Designing a minibinder against an actinomycete UspA domain

The target is a UspA domain-containing protein from Actinomycetes, a member of the universal stress protein family.

Target sequence: MVVGVDGSGPSIEALRWAARLAHSLGATIEATIAWHPAHTYGFYPYPADYRPDQEAAGILSDAITAAFESAPPPRLVESVREGHPSQVLIDAARHAQMLVVGSRGHGGFTGLLLGSVSAYCAEHAPCPVLVVRPQNPTAEH

Starting binder, 75 residues: QPRFYTEDGEPFELDEEDKQFKEILEDIRKVYAELIKEAKKEGLKLPSEVYTIYKGKTYRLIPLDDGNDFLLIEQ

Computed backbone of the complex, before any changes:
Amino acid sequence: MVVGVDGSGPSIEALRWAARLAHSLGATIEATIAWHPAHTYGFYPYPADYRPDQEAAGILSDAITAAFESAPPPRLVESVREGHPSQVLIDAARHAQMLVVGSRGHGGFTGLLLGSVSAYCAEHAPCPVLVVRPQNPTAEH
Amino acid sequence: QPRFYTEDGEPFELDEEDKQFKEILEDIRKVYAELIKEAKKEGLKLPSEVYTIYKGKTYRLIPLDDGNDFLLIEQ
Repeated sequence: MVVGVDGSGPSIEALRWAARLAHSLGATIEATIAWHPAHTYGFYPYPADYRPDQEAAGILSDAITAAFESAPPPRLVESVREGHPSQVLIDAARHAQMLVVGSRGHGGFTGLLLGSVSAYCAEHAPCPVLVVRPQNPTAEH
Repeated sequence: QPRFYTEDGEPFELDEEDKQFKEILEDIRKVYAELIKEAKKEGLKLPSEVYTIYKGKTYRLIPLDDGNDFLLIEQ
């Protein structure tokens, strides 16, 4: 199964759901983050320390740690891909049993149930889609 | 025996060719039922709301009878 990760709370909860489902299904989790380079329009070279792929890998690793701490699922693969998030996830989903995404990402429009990436995946995914939305914090008992 | 229902209480209709989707729904149901059981035991709320897409429509899964059955409510 493929999980879309951008480091947001919904994407971290999507990782937790994927791990529960993977245990039931005996499936491998491909935890996937998309990145693409900033536009420069040719007159300004990238800074020597510009590593958007390594930044994306760090965000993915941090999200996995936030979801699982020291106990990640046994069959989890990290995937860092260049491209727009929606297209990266649709392409990865072509050979997956399932695509799991958060209801919103970092850039989602406030007041919508789904962010633009989740809505696009819902419309175009070639496999079943699970959308996960974290609930508000609960009272202590 | 159907485990997924519409808001009107009718069985949620899945095309017979959608076997993969039916299996995925059953796996989601099992996971959700275990989460409900643990949440009740510990006095906690469920950690997340879950939605699925079928034939271009978004459905919220709402547990009934401690996750033995589910409503699929179109959003």

The site on the target includes helix residues Trp17, Arg20, Leu21 and Leu25, strand residue Met98, and a stretch from Pro128 to Gln135 whose middle forms a strand. The starting binder meets it mainly with its first helix and first strand. All structures and binding effects described here come from computation rather than measurement. Each variant is made from, and compared with, the baseline, meaning the best design so far.

1. Do the substitutions Glu42 to Met, Ser48 to Arg and Tyr51 to His make this a weaker binder? Result: Yes, a much weaker one is predicted. In the baseline, binder Ser48 hydrogen-bonds to target Trp17 and touches Glu13. Binder Tyr51 lies against target Leu113, Val131 and Arg133, while the binder's Glu42 has no lasting contact. The variant cannot be placed reliably on the target. A long arginine may crowd the loop, and histidine offers less nonpolar surface than tyrosine, but their effects cannot be separated. The starting design remains the baseline.

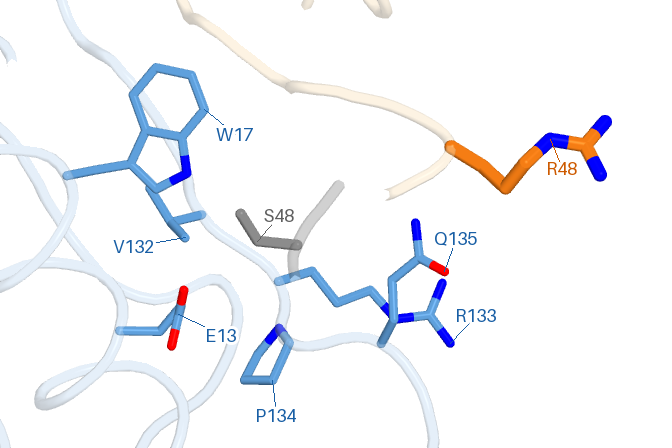
Ser48 to Arg, overlaid on the earlier pose, with the old side chain gray, the new one orange, and target residues including Glu13 and Trp17 blue. Here and below, any dashes link polar atoms that lie close in one sampled model; the text goes by what most predictions agree on, which may be fewer bonds.

2. Does the variant with Ile24 to Val, Ile28 to Tyr and Pro47 to Phe lose affinity? Result: Yes, predicted affinity falls sharply. The two binder isoleucines normally cover a hydrophobic patch on the target, Ile24 meeting Met98 and Pro128, and Ile28 meeting Trp17, Met98 and Leu130. Binder Pro47 makes a backbone hydrogen bond with target Gln135. No dependable pose emerges for the variant. A tyrosine ring may be too large for the patch, though any of the three could be responsible. The baseline stays.

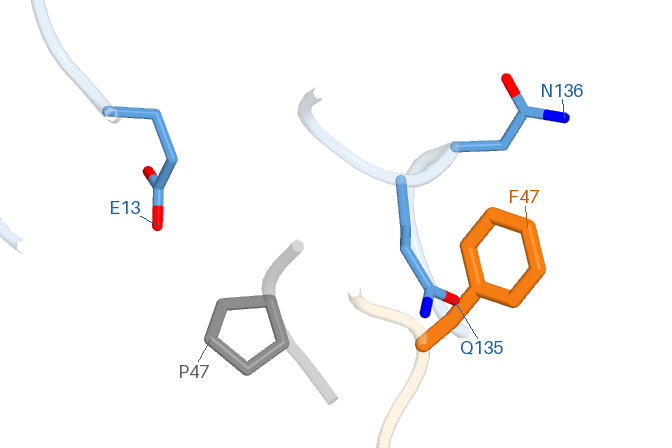
Pro47 to Phe, overlaid on the earlier pose, near target Glu13, Gln135 and Asn136.

3. If you tried Val50 to Ile, what would you anticipate for binding? Result: Essentially no change is predicted. Val50, on the binder's first strand, rests against target Trp17 and Leu130. Isoleucine keeps both contacts and also reaches target Val132. Both side chains are hydrophobic and branch next to the backbone, which suits a strand, and the extra carbon seems to fit without adding much. Valine is kept.

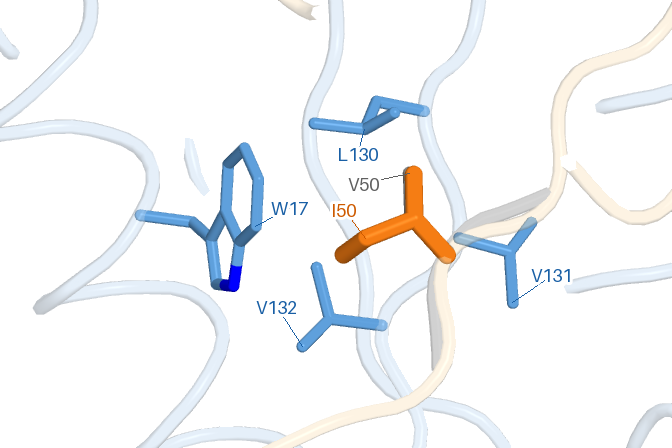
Val50 to Ile beside target Trp17, Leu130, Val131 and Val132.

4. Is Thr58 to Ile a favourable substitution for binding? Result: Yes, it is predicted to be favourable. This position on the binder's second strand only grazes target Leu113 and Leu114, both before and after, so the contacts do not explain the gain. Replacing a hydroxyl with hydrocarbon might suit those leucines or steady the binder's own sheet. Ile58 is carried forward in the new baseline.

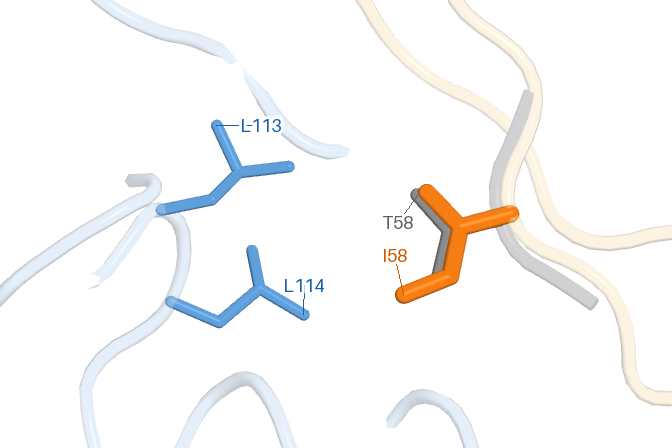
Thr58 to Ile near target Leu113 and Leu114.

5. Does binding get worse or better with Ser48 to Gln? Result: Much worse, according to the prediction. The small serine in the binder's loop touches target Glu13 and hydrogen-bonds to Trp17. Glutamine instead presses against target Trp17 and Val132 without that bond, and binder Asp27 loses contact with target Leu25. A change so far away suggests that the larger side chain disturbs how the whole binder sits. Serine is kept.

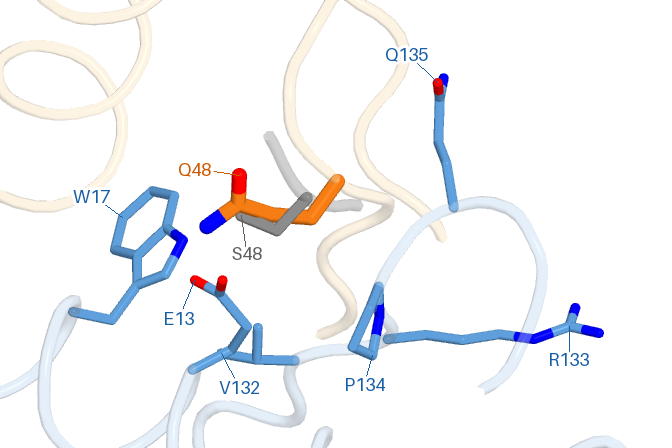
Ser48 to Gln among target residues including Glu13, Trp17 and Val132.

6. With Ile58 now in place, does Val50 to Ile confer improved recognition of the target? Result: No; predicted recognition is about the same. In this baseline, binder Val50 already touches target Trp17, Leu130 and Val132, and isoleucine meets the same three. The longer side chain finds no new partner, which may be why it brings no advantage. The baseline keeps valine.

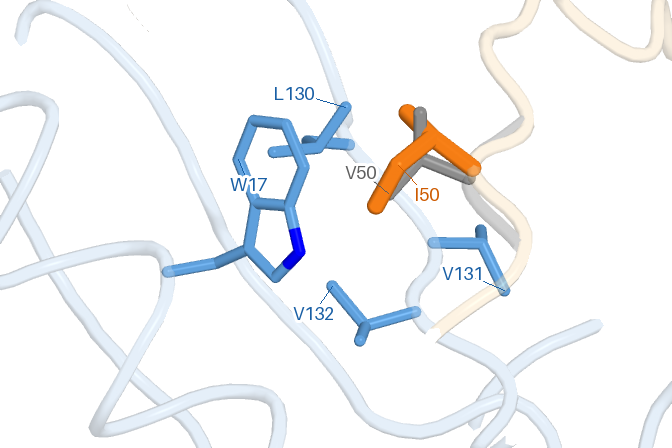
Val50 to Ile in the Ile58 background, with target Trp17, Leu130 and Val132.

7. Do Leu35 to Arg, Glu49 to Gln and Val50 to His make this a weaker binder? Result: Yes, far weaker in the model. On the binder's helix, Arg35 keeps leucine's contacts with target Trp17 and Arg20 and forms a salt bridge with Glu13, but brings its positive charge close to that of Arg20. Neutral Gln49 loses the salt bridge that glutamate makes with target Arg133. His50 hydrogen-bonds to target Trp17 and the Arg133 backbone but leaves Leu130.

The pose shifts, and binder Ile28, Pro47 and Ser48 lose contacts with target Trp17, Gln135 and Glu13, respectively. The new polar bonds apparently fail to offset the lost packing and charge pairing. The baseline is unchanged.

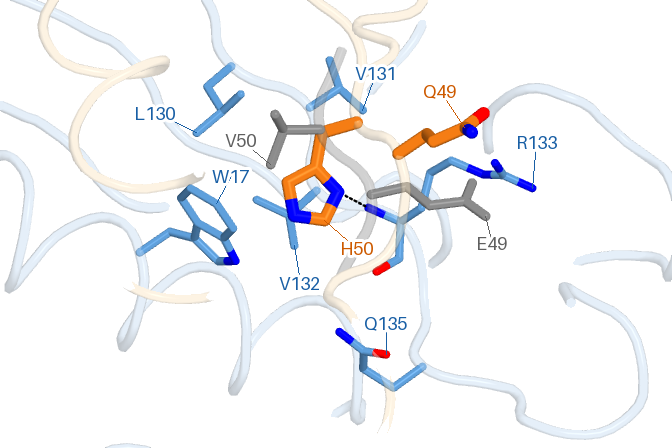
Val50 to His and Glu49 to Gln, with target residues including Trp17, Leu130 and Arg133.

8. Does the variant with Ile24 to Thr, Tyr51 to Phe and Ile58 to Gln lose affinity? Result: No, predicted affinity is preserved. Binder Thr24 meets target Met98 and Pro128 just as isoleucine does. Phe51 retains tyrosine's packing against target Leu113, Val131 and Arg133 and its backbone bond to Val131, suggesting that the hydroxyl is dispensable. Gln58 rests against target Leu113, which isoleucine only brushes. Small gains and losses could be cancelling, and none of the three is carried forward.

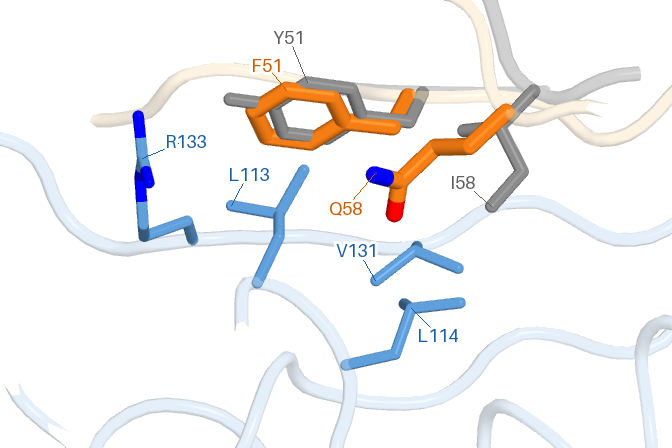
Tyr51 to Phe and Ile58 to Gln near target Leu113, Leu114, Val131 and Arg133.

9. If you tried Ser48 to Val, what would you anticipate? Result: A steep decline in predicted binding. Valine has no hydroxyl and touches target Leu130 in place of serine's partners, Glu13 and Trp17. Binder Asp27, Tyr51 and Ile53 also lose their respective contacts with target Leu25, Leu113 and Ala122. Since polar glutamine and nonpolar valine both fare poorly here, the likelier common cause is bulk beyond that of serine. Ser48 stays.

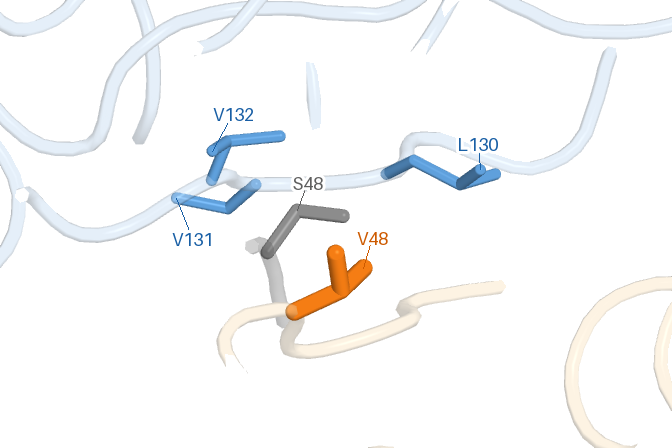
Ser48 to Val, with the old binder overlaid on the new pose, beside target Leu130, Val131 and Val132.

10. Is Val31 to Tyr a favourable substitution? Result: No, it is predicted to be strongly unfavourable. Binder Val31 nestles among Trp17, Arg20 and Leu21 of the target's helix. Tyrosine keeps the first two contacts but loses Leu21, and binder Thr52 no longer hydrogen-bonds to the backbone of target Val129. The ring is probably too large for a space between two helices that a compact side chain fills well. Val31 is retained.

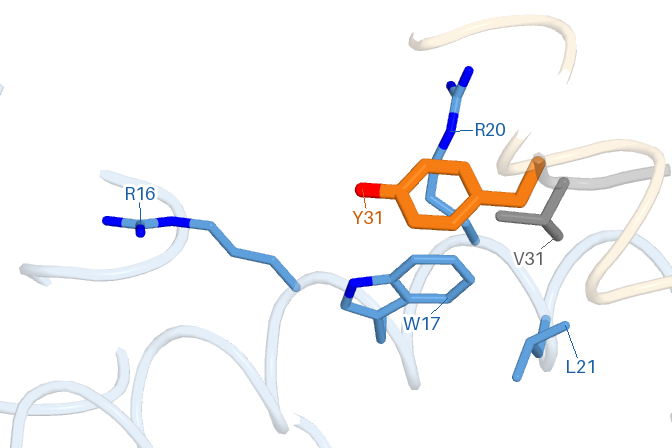
Val31 to Tyr against target Arg16, Trp17, Arg20 and Leu21.

11. Does binding get worse or better with Asp27 to Gly, Leu46 to Met and Glu49 to Gly? Result: Considerably worse, the model suggests. Binder Asp27 hydrogen-bonds to target Ser24 and touches Leu25, whereas glycine only skims Leu21 and Ser24. Gly49 keeps the backbone bond with target Arg133 but gives up the salt bridge and side-chain packing. Met46 gains a bond from its backbone to target Gln135, yet binder Pro47 loses its own bond there, and Ser48 parts from target Glu13 and Trp17. Besides removing contacts, the glycines may loosen the helix and strand. The baseline stands.

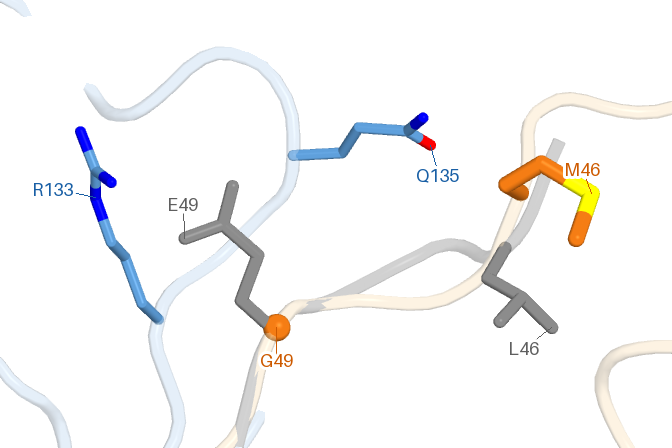
Glu49 to Gly and Leu46 to Met near target Arg133 and Gln135.

12. Do Ile28 to Glu, Tyr32 to Trp and Tyr51 to Trp confer improved recognition? Result: No, predicted recognition worsens greatly. The model finds no convincing placement, so the new contacts are unknown. Glu28 would put a charge where isoleucine meets target Trp17, Met98 and Leu130. The tryptophans would need extra room where binder Tyr32 meets target Trp17 and binder Tyr51 lies along the target strand. Burying a charge is a plausible cost, but it is not tested alone. The variant is set aside.

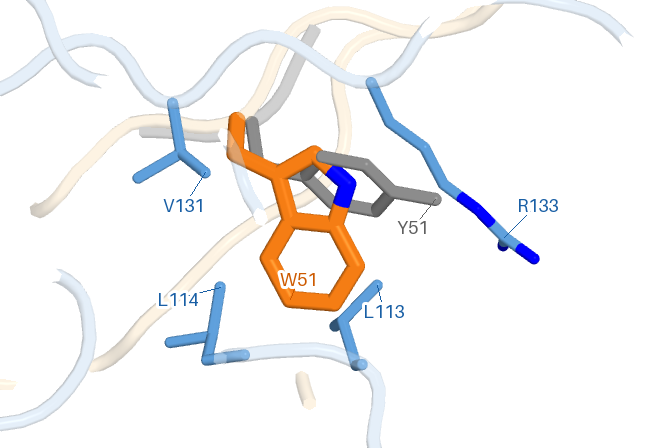
Tyr51 to Trp, overlaid on the earlier pose, near target Leu113, Leu114, Val131 and Arg133.

13. Does Leu46 to Ser make this a weaker binder? Result: Not weaker, just about equivalent in the prediction. Either residue at this binder loop position makes only glancing contact with target Gln135. Nearby, binder Ser48 switches its hydrogen bond from target Trp17 to Glu13, and binder Pro47 loses its backbone bond with target Gln135. The loop evidently has some freedom, and neither original bond appears essential. Leu46 remains.

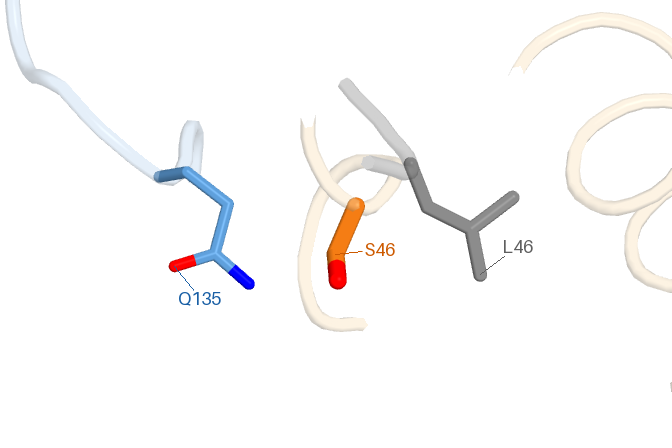
Leu46 to Ser next to target Gln135.

14. Does the variant with Glu49 to Ala, Val50 to Ala and Gln75 to Met lose affinity? Result: Yes, a large loss is predicted. No trustworthy pose is found. The alanines remove the charge that pairs with target Arg133 and most of the side chain that meets target Trp17, Leu130 and Val132. Gln75, at the binder's end, normally touches target Leu113. Trimming two neighbouring strand residues is a likely cause, although methionine's share is unknown. The baseline stays.

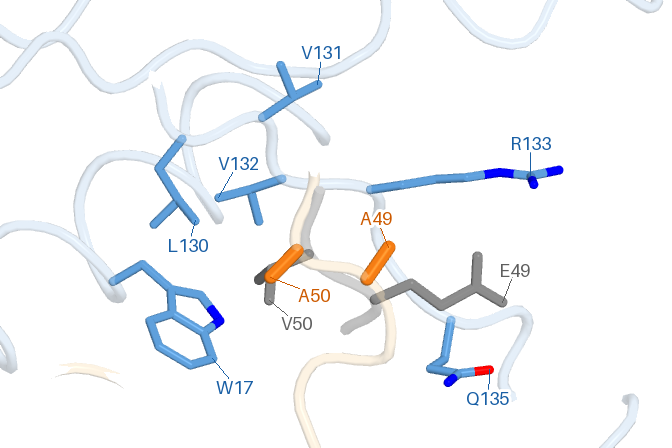
Glu49 to Ala and Val50 to Ala, overlaid on the earlier pose, with target residues including Trp17, Leu130 and Arg133.

15. If you tried Glu49 to Asp, Val50 to Leu and Ile53 to Leu, what would you anticipate? Result: A large decline in modelled binding. The binder adopts a different pose. Asp49 still forms a salt bridge with target Arg133, but its backbone pairs with Val131 instead, as though the strand has slid by two residues. Leu50 retains only target Leu130, and Leu53 moves from target Ala122 and Val129 to Glu123 and His124. Preserving charge and hydrophobicity is not enough here, so length and branching probably matter too. None of these is kept.

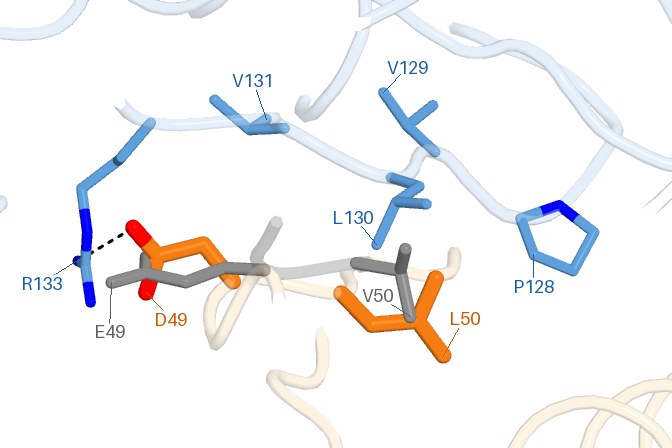
Glu49 to Asp and Val50 to Leu, with the old binder overlaid on the new pose, along target Pro128 to Val131 and Arg133.

16. Are Ile28 to Met, Leu35 to Asn and Gln75 to Asn favourable substitutions? Result: No, together they are predicted to be highly unfavourable. The variant's position on the target is too uncertain to describe. In the baseline, binder Ile28 and Leu35 both lean on target Trp17, with Leu35 also meeting target Arg20, and binder Gln75 touches target Leu113. Flexible methionine and polar asparagine may weaken the helix's hydrophobic face, but no single culprit can be identified. The baseline holds.

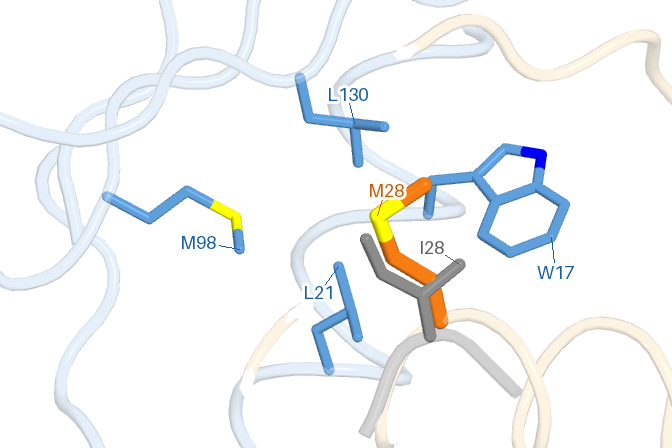
Ile28 to Met, overlaid on the earlier pose, among target Trp17, Leu21, Met98 and Leu130.

17. Does binding get worse or better with Pro47 to Asn, Thr52 to Ala and Leu71 to Lys? Result: Better, according to the prediction. Binder Asn47 rests against target Gln135 in place of proline's backbone bond. Ala52 loses threonine's hydrogen bond to the backbone of target Val129, but binder Ile53 gains a backbone bond with that residue and packs against Val131. Position 71, on the binder's third strand, has no persistent target contact either way.

Binder Glu34 also gains a salt bridge with target Arg20, while binder Ser48 leaves target Glu13 and Trp17, and binder Tyr51 stops packing against target Arg133. Longer strand pairing and the new salt bridge may account for the gain, though no one substitution can take the credit. All three are carried forward.

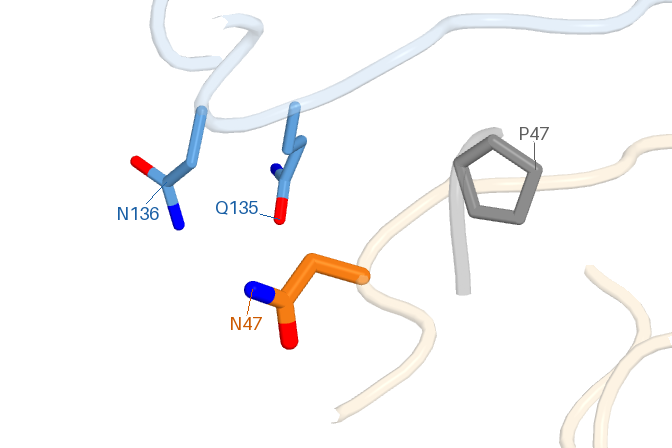
Pro47 to Asn, with the old binder overlaid on the new pose, near target Gln135 and Asn136.

The best design overall is variant 17, which combines Pro47 to Asn, Thr52 to Ala, Thr58 to Ile and Leu71 to Lys. It is predicted to bind far better than the starting design, and its interface is modelled with confidence.

Final binder: QPRFYTEDGEPFELDEEDKQFKEILEDIRKVYAELIKEAKKEGLKLNSEVYAIYKGKIYRLIPLDDGNDFKLIEQ

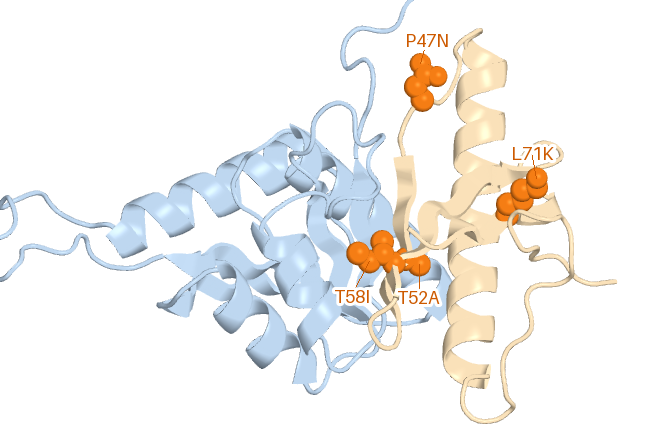
The whole final complex, with the target pale blue, the binder pale orange, and side chains that differ from the start as orange spheres.

For this target, the predictions favour a binder that pairs a strand with the target's strand and covers the Trp17 region with a helix. Binder positions 49, 51 and 53 make backbone bonds to target Arg133, Val131 and Val129. Their favoured side chains are glutamate at 49, facing the arginine, tyrosine or probably phenylalanine at 51, and isoleucine at 53. Valine or isoleucine suits 50. Alanine at 52 and isoleucine at 58 feature in the best design, though their individual roles are unclear.

On the binder's helix, the predictions favour Ile28, compact Val31, Tyr32 and Leu35 around target Trp17. Position 24 covers target Met98 and Pro128 and seems to accept threonine as well as isoleucine. Asp27 bonds to target Ser24, and Glu34 and Glu38 pair with target Arg20.

The clearest things to avoid, in these predictions, are a side chain larger than serine at binder position 48 and a bulky ring at 31. Replacing Ile28, Leu35 or Glu49 also looks risky, although that evidence comes only from combined substitutions.